A binder for this site on the Clostridium protein AbiQ faces a mixed surface, where lysine-rich loops and helices sit beside acidic and greasy side chains. Covering the greasy parts is usually favorable, but pulling nearby charges out of water is costly unless they find partners.

The target sequence is: MIRLDKNPKHLTQSFYDTYKHCNEILSKEKRQYCIALFIIDDIKFAIPFRTHIKHKYCYIFKNSPRSDNSGLDFTKAVVITDDKFVGGDTIIDSKEYSEFINKQAVIANQFEKFINNYKKWTSDPRYYRAEKTIAFSSLQYFHKELGLNN

The starting design, a 73-residue minibinder, is: QEDWIPPTPADQRRIRRLKRLGKPGQRAKLEEILRFYPENSPAAEYVRNLIRRLDAGDAQVVKDLYEILESMQ

Predicted complex (target, then binder):
């Protein structure tokens, strides 16, 4: 069972200070990122809202007035290991918010499938097609939390 | 690349702009990206491989370069 906090949030300065040397993690220095919280197997994930997503490992909003391919980028998810890393609620586009709330079960299921695939890809060198996704994913910094030995 | 969304007309225009830079221009952008990542990171390894492919004449590198630039935004 996946438990969800319904509202988008932001990450705190404490999070960004802790992970400041992780170049594949989205940086607030350029812009503040809104995130969605999901729990899978007792692991808390923060998934960022992004525009211009060019890969399929995401949920794309059908009803977004923003630019092309606005949605949740699964490849840039981070694991929340301390509640102090999560800040307050954020305001996102109202059409995106409505879709996000209505599709939370779908999004969670798609994200869980992505996490399972990510674990498989990192454990088996024969999945070379995923090498770009792995190399640029923020998840590389959370392999311990994901139960991976690499 | 079956894992990526097909390029839109805007994407195609941006890829054509990268193509017009030629090999030296594409290489310069790859070197800029490389300097952003730690030397031993998987991202740096991937970019070094793109530079090797570009130097060997691989025409597909420009599409990979575009996708990396978009993913960094």
């Amino acid at each position: 069972m996946i438990r969800l906090d319904k509202n988008p949030k932001h990450l705190t300065q404490s999070f960004y200070d802790t992970y400041k040397h992780c170049n594949e993690i989205l940086s607030k220095e350029k812009r503040q990122y809104c995130i969605a919280l999901f729990i899978i197997d007792d692991i808390k994930f923060a998934i960022p809202f992004r525009t211009h997503i060019k890969h399929k490992y995401c949920y794309i909003f059908k009803n977004s007035p923003r630019s092309d391919n606005s949605g949740l980028d699964f490849t840039k998810a981070v694991v929340i290991t301390d509640d102090k890393f999560v800040g307050g609620d954020t305001i996102i586009d109202s059409k995106e918010y409505s879709e996000f709330i209505n599709k939370q079960a779908v999004i969670a299921n798609q994200f869980e499938k992505f996490i399972n695939n990510y674990k498989k890809w990192t454990s088996d060198p024969r999945y070379y097609r995923a090498e770009k996704t792995i190399a640029f994913s923020s998840l590389q910094y959370f392999h311990k939390e994901l139960g991976l030995n690499n | 690349q079956e894992d990526w969304i097909p390029p839109t007309p805007a994407d195609q225009r941006r890829i054509r702009r990268l193509k017009r830079l030629g090999k030296p221009g594409q290489r310069a952008k790859l070197e800029e990206i490389l300097r952003f990542y730690p030397e031993n990171s998987p991202a740096a390894e991937y970019v070094r491989n793109l530079i090797r492919r570009l130097d060997a004449g691989d025409a597909q590198v420009v599409k990979d370069l575009y996708e990396i630039l978009e993913s960094m935004q």

The structures here are computed, so every effect on binding is a prediction rather than a measurement. Each mutant is built from and compared with the baseline, the best design so far, and swaps are always in the binder.

Q: F36 in helix 2 rests against target N23 and makes a backbone hydrogen bond to it, while L65 in helix 4 has no lasting contact. What do F36S and L65I do?

A: The mutant ranks worse, and its placement on AbiQ is uncertain. Losing the ring may matter, but either swap could be responsible.

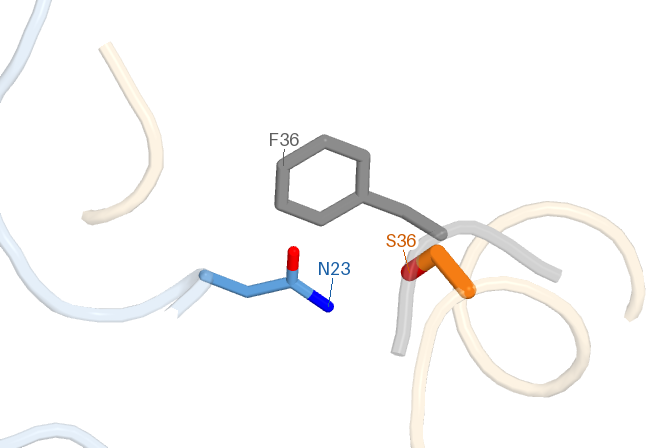
F36S beside target N23, with the old side chain gray, the new one orange and target residues blue. Each close-up shows one of several predicted models, with close polar atoms joined by dashes; the text follows the consensus of the predictions, so the two can differ.

Q: E2, in the binder's opening loop, makes a salt bridge with target R129 and a backbone hydrogen bond to K56. How does E2S fare?

A: Predicted binding is essentially unchanged, and the baseline stays. Serine only grazes target K56, suggesting that the old bonds add little.

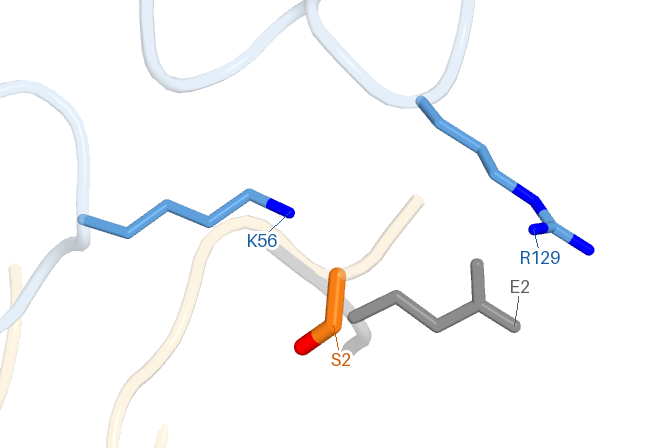
E2S with target K56 and R129.

Q: Loop residue W4 lies against target K54, H55 and K132, and D11 in helix 1 pairs with that same K54. What about W4K with D11E?

A: This pair underperforms in silico, with no reliable bound arrangement. A lysine among target lysines may be repelled, though the longer acid could also contribute.

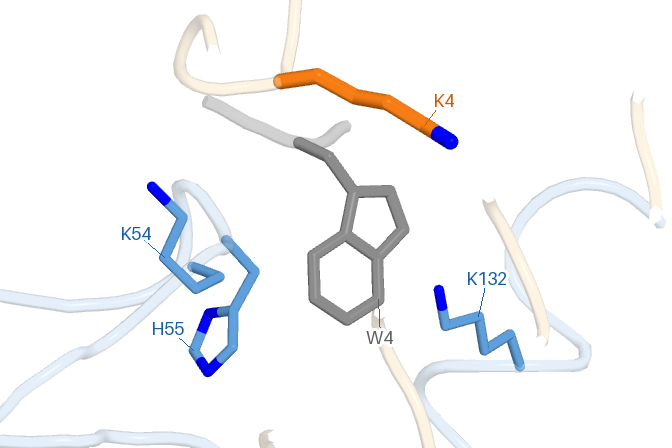
W4K with target K54, H55 and K132.

Q: Y46 in helix 3 touches target E131, K132 and F136. What if Y46W accompanies W4E, which replaces the ring beside target K54, H55 and K132?

A: The mutant ranks about the same and is not kept. E4 has no lasting contact and binder I5 leaves target K54, while W46 retains target K132 and F136. The larger ring at 46, or the added negative charge, may offset the losses.

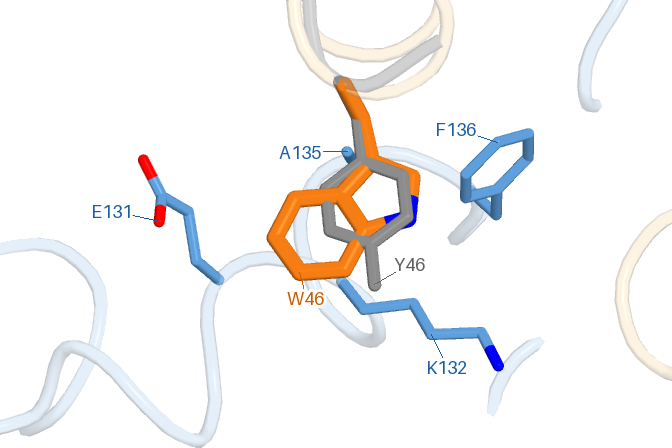
Y46W with target E131, K132, A135 and F136.

Q: How does Y46L alone do, replacing the ring against target E131, K132 and F136?

A: Predicted binding is reduced, and no dependable pose emerges. Leucine is greasy too, so this spot may need the reach of a broad ring.

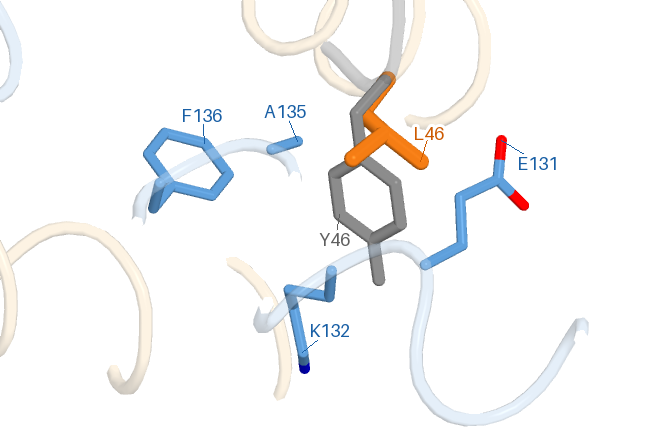
Y46L with target E131, K132, A135 and F136.

Q: Loop residue I5 touches target K54, and A43 in helix 3 touches target F136. What follows from I5F and A43M?

A: The mutant ranks far better and becomes the baseline. F5 spreads across target I53, K54, H55, K56 and N69, pairing its backbone with that of K54, while M43 covers target A135 and F136. Binder W4 and P42 gain contacts as E2 and F36 lose some. Both larger side chains plausibly fill spare room, but their contributions are not separated.

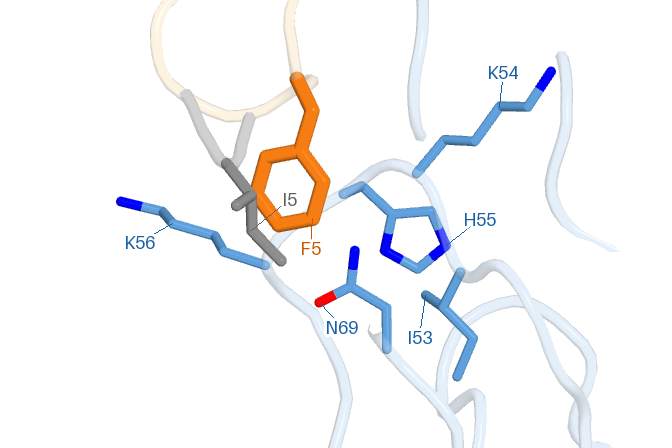
I5F with target I53 through K56 and N69.

Q: In this baseline, N49 in helix 3 hydrogen-bonds to target E131, and E70 in helix 4 pairs with target K54. What do N49Y and E70A change?

A: Together they rank worse. Neither new residue holds a contact, so the loss of one or both polar links is the likely cost.

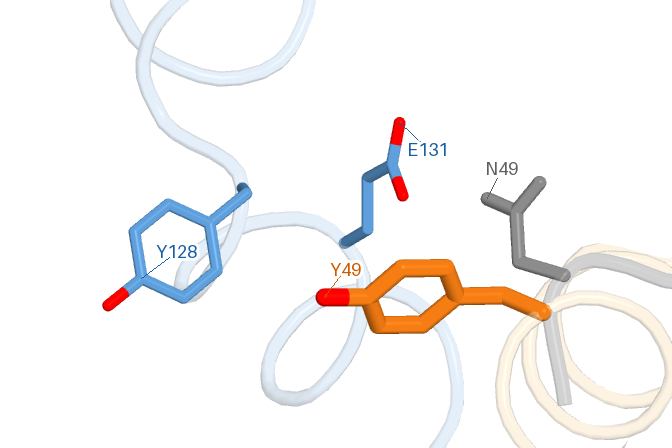
N49Y with target Y128 and E131.

Q: P42 in helix 3 nestles against target I134, A135 and Q140. What is the effect of P42L?

A: Predicted binding is sharply reduced. Leucine keeps only target Q140, suggesting that proline's compact, rigid ring fits where a longer side chain cannot.

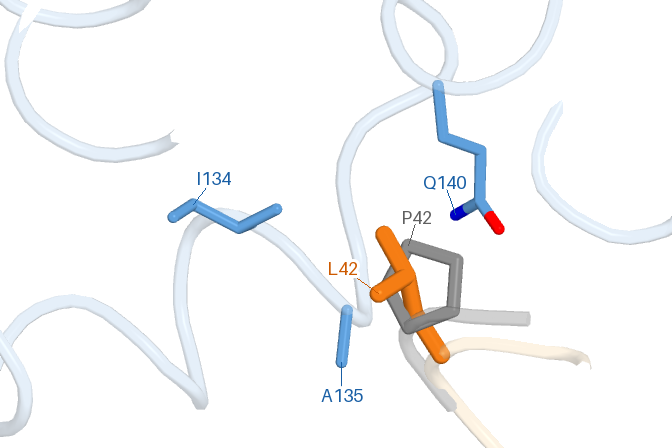
P42L with target I134, A135 and Q140.

Q: Y46 now meets target E131, K132 and A135, while I68 in helix 4 meets target F136. How do Y46H and I68T fare?

A: They rank far worse, leaving the binder without a trustworthy placement. Both residues become smaller and more polar, which probably weakens packing along the target helix.

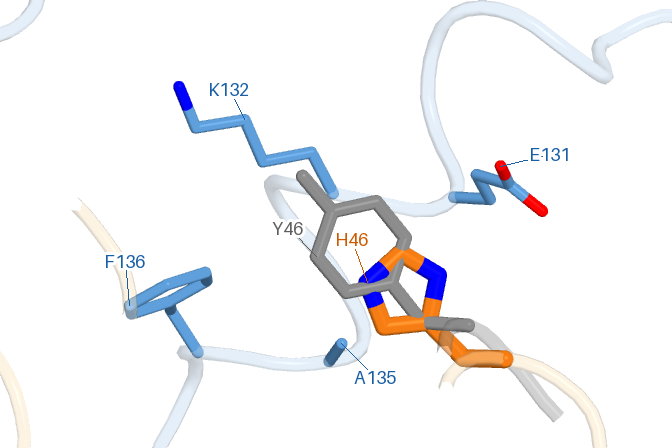
Y46H laid onto the earlier design's pose, with target E131, K132, A135 and F136.

Q: Q1, at the binder's tip, hydrogen-bonds to the backbone of target R129, and N49 bonds to target E131. What happens with Q1N and N49S?

A: This mutant outperforms the baseline in silico, and both swaps carry forward. N1 merely brushes target R129 and K132, while S49 keeps the bond to E131. These contacts do not explain the gain.

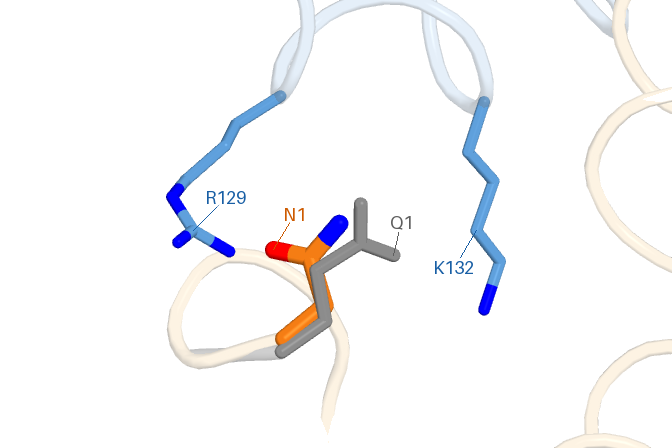
Q1N with target R129 and K132.

Q: Loop residue Y37 leans on target N23, and S71 in helix 4 on target F136. What comes of Y37Q with S71Y?

A: Predicted binding is greatly reduced. Q37 loses its contact, while Y71 stays against target F136 and hydrogen-bonds to target K76. The binder shifts and its D3 lets go of target K56, a loss that may outweigh the new contacts.

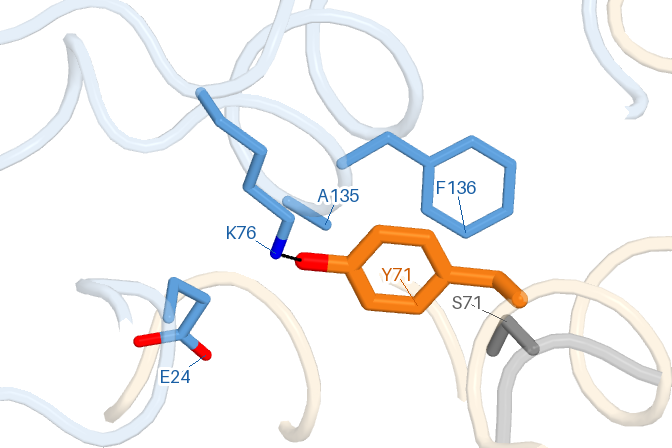
S71Y with target E24, K76, A135 and F136, the old binder laid onto the new pose.

Q: E45 in helix 3 skims target E131, and E70 forms a salt bridge with target K54. Where do E45D and E70V land?

A: They rank worse. Neither replacement keeps a contact. Both mutants lacking E70 have underperformed, which points toward its salt bridge, although neither isolates it.

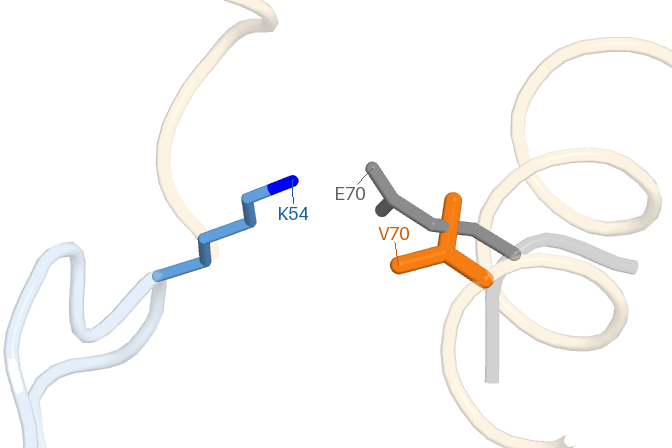
E70V with target K54.

Q: F5 spans target I53 through K56 and N69, while I68 now only grazes target F136. What do F5I and I68V do?

A: The pair underperforms heavily in silico. I5 keeps the backbone bond but lies against only target K54 and H55, and V68 contacts target F136. Isoleucine, which branches close to the backbone, may suit the target loop poorly, though I68V could share the blame.

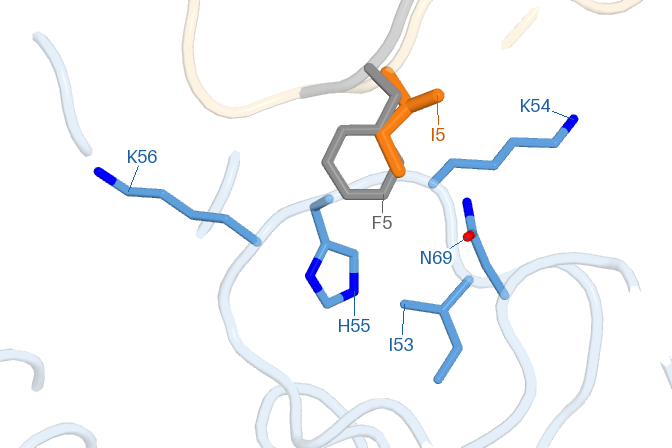
F5I with target I53 through K56 and N69.

Q: With F5 on that same loop and M43 on target A135 and F136, how do F5L and M43L fare?

A: The mutant ranks far worse. Its bound position is too uncertain for contacts to show which swap matters.

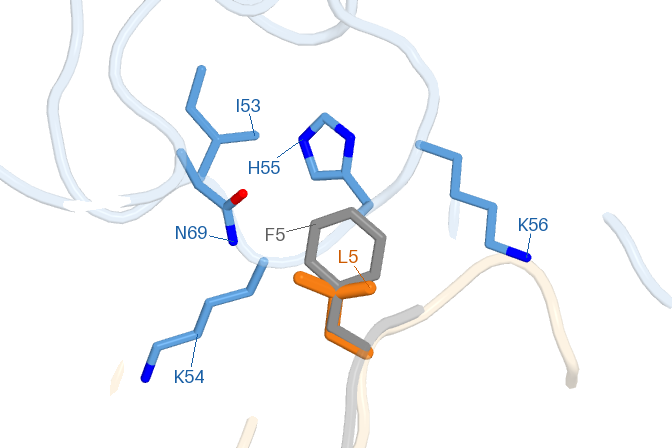
F5L, from the double mutant, with target I53 through K56 and N69.

Q: What does F5L do alone, replacing the ring on target I53 through K56 and N69?

A: It ranks about level, so the baseline keeps F5. L5 retains just the packing and backbone bond with target K54, so the ring's wider contacts appear dispensable. This implicates M43L in the previous drop, at least alongside L5, perhaps because leucine lacks methionine's flexible reach.

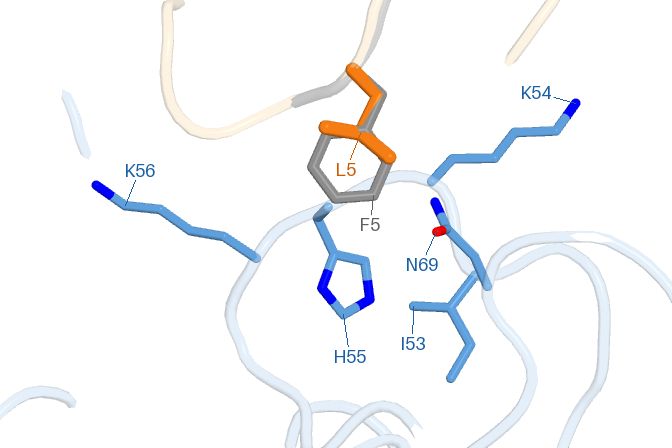
F5L alone with target I53 through K56 and N69.

Q: Loop residue D3 lies against target K56 and Y57, with a backbone bond and salt bridge to the first and a hydrogen bond to the second. What about D3L?

A: Predicted binding is much reduced. Leucine touches target Y57 and K132 but makes none of those bonds, and binder W4 loses its hydrogen bond to target T133. Greasy contact apparently cannot replace this polar network.

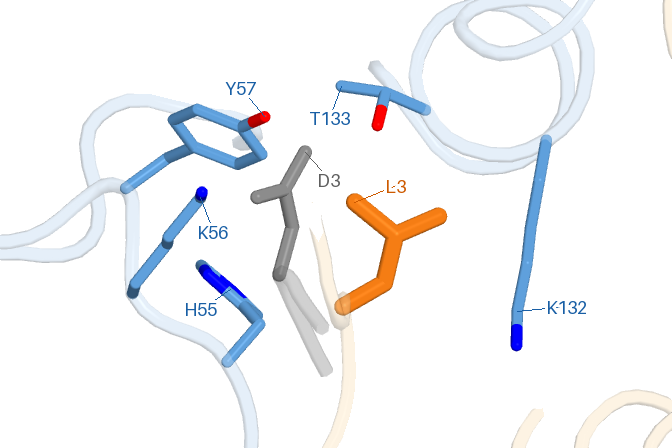
D3L with target H55, K56, Y57, K132 and T133.

Q: E67 in helix 4 forms a salt bridge with target K132. What does shortening it with E67D do?

A: Predicted binding is improved, making this the new baseline. D67 pairs with both target K54 and K132 and sits against the latter. The shorter side chain seems to place the same charge where two lysines can share it.

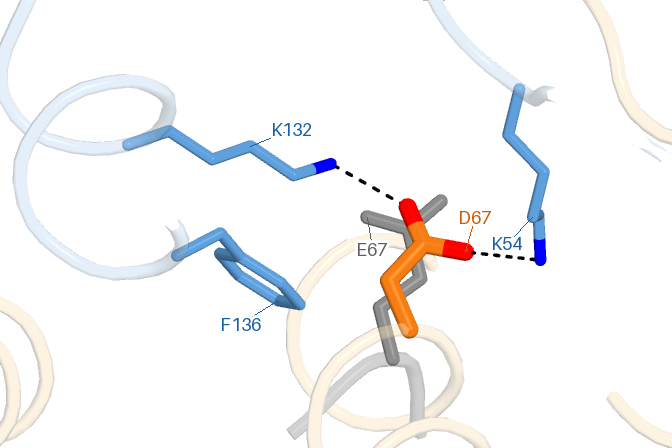
E67D with target K54, K132 and F136.

Q: W4 touches target K54, H55, K132 and F136 and hydrogen-bonds to T133, while D67 bridges those two lysines. How do W4Y and D67Q fare?

A: They rank worse and are dropped. Y4 keeps target K54, H55 and K132 but misses T133 and F136, and neutral Q67 offers only a hydrogen bond to K132. The smaller ring, the lost charge or both could account for it.

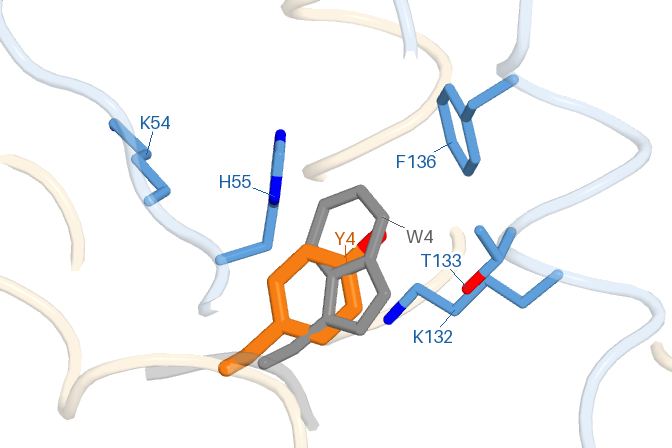
W4Y with target K54, H55, K132, T133 and F136.

The best design carries Q1N, I5F, A43M, N49S and E67D. It ranks far better than the start and has a confidently predicted interface.

Its sequence is: NEDWFPPTPADQRRIRRLKRLGKPGQRAKLEEILRFYPENSPMAEYVRSLIRRLDAGDAQVVKDLYDILESMQ

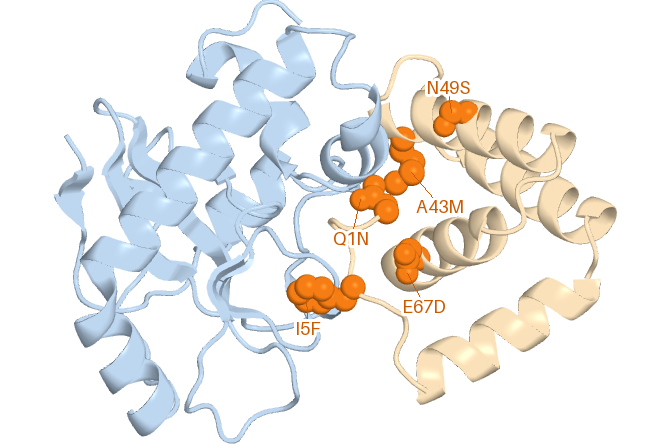
The final complex, with AbiQ pale blue, the binder pale orange and side chains that differ from the start as orange spheres.

The predictions favor a binder that holds both AbiQ's loop around K54 and its helix around F136. In the binder's opening loop, that means aspartate at 3, probably tryptophan at 4, and phenylalanine or leucine at 5 with its backbone paired to target K54. Against the target helix, they favor compact proline at 42, flexible methionine at 43 and a large aromatic at 46, supported by hydrophobic I68 and a small hydrogen-bonding residue at 49. Binder acids at 11, 64, 67 and 70 meet target K54 and K132, with aspartate preferred over glutamate at 67.

The clearest thing to avoid is leucine at binder positions 3, 42 and 46, and probably at 43. With less certainty, since the swaps come in pairs, the predictions also discourage lysine at 4, isoleucine at 5, bulk at 71 and removing the acids that face AbiQ's lysines.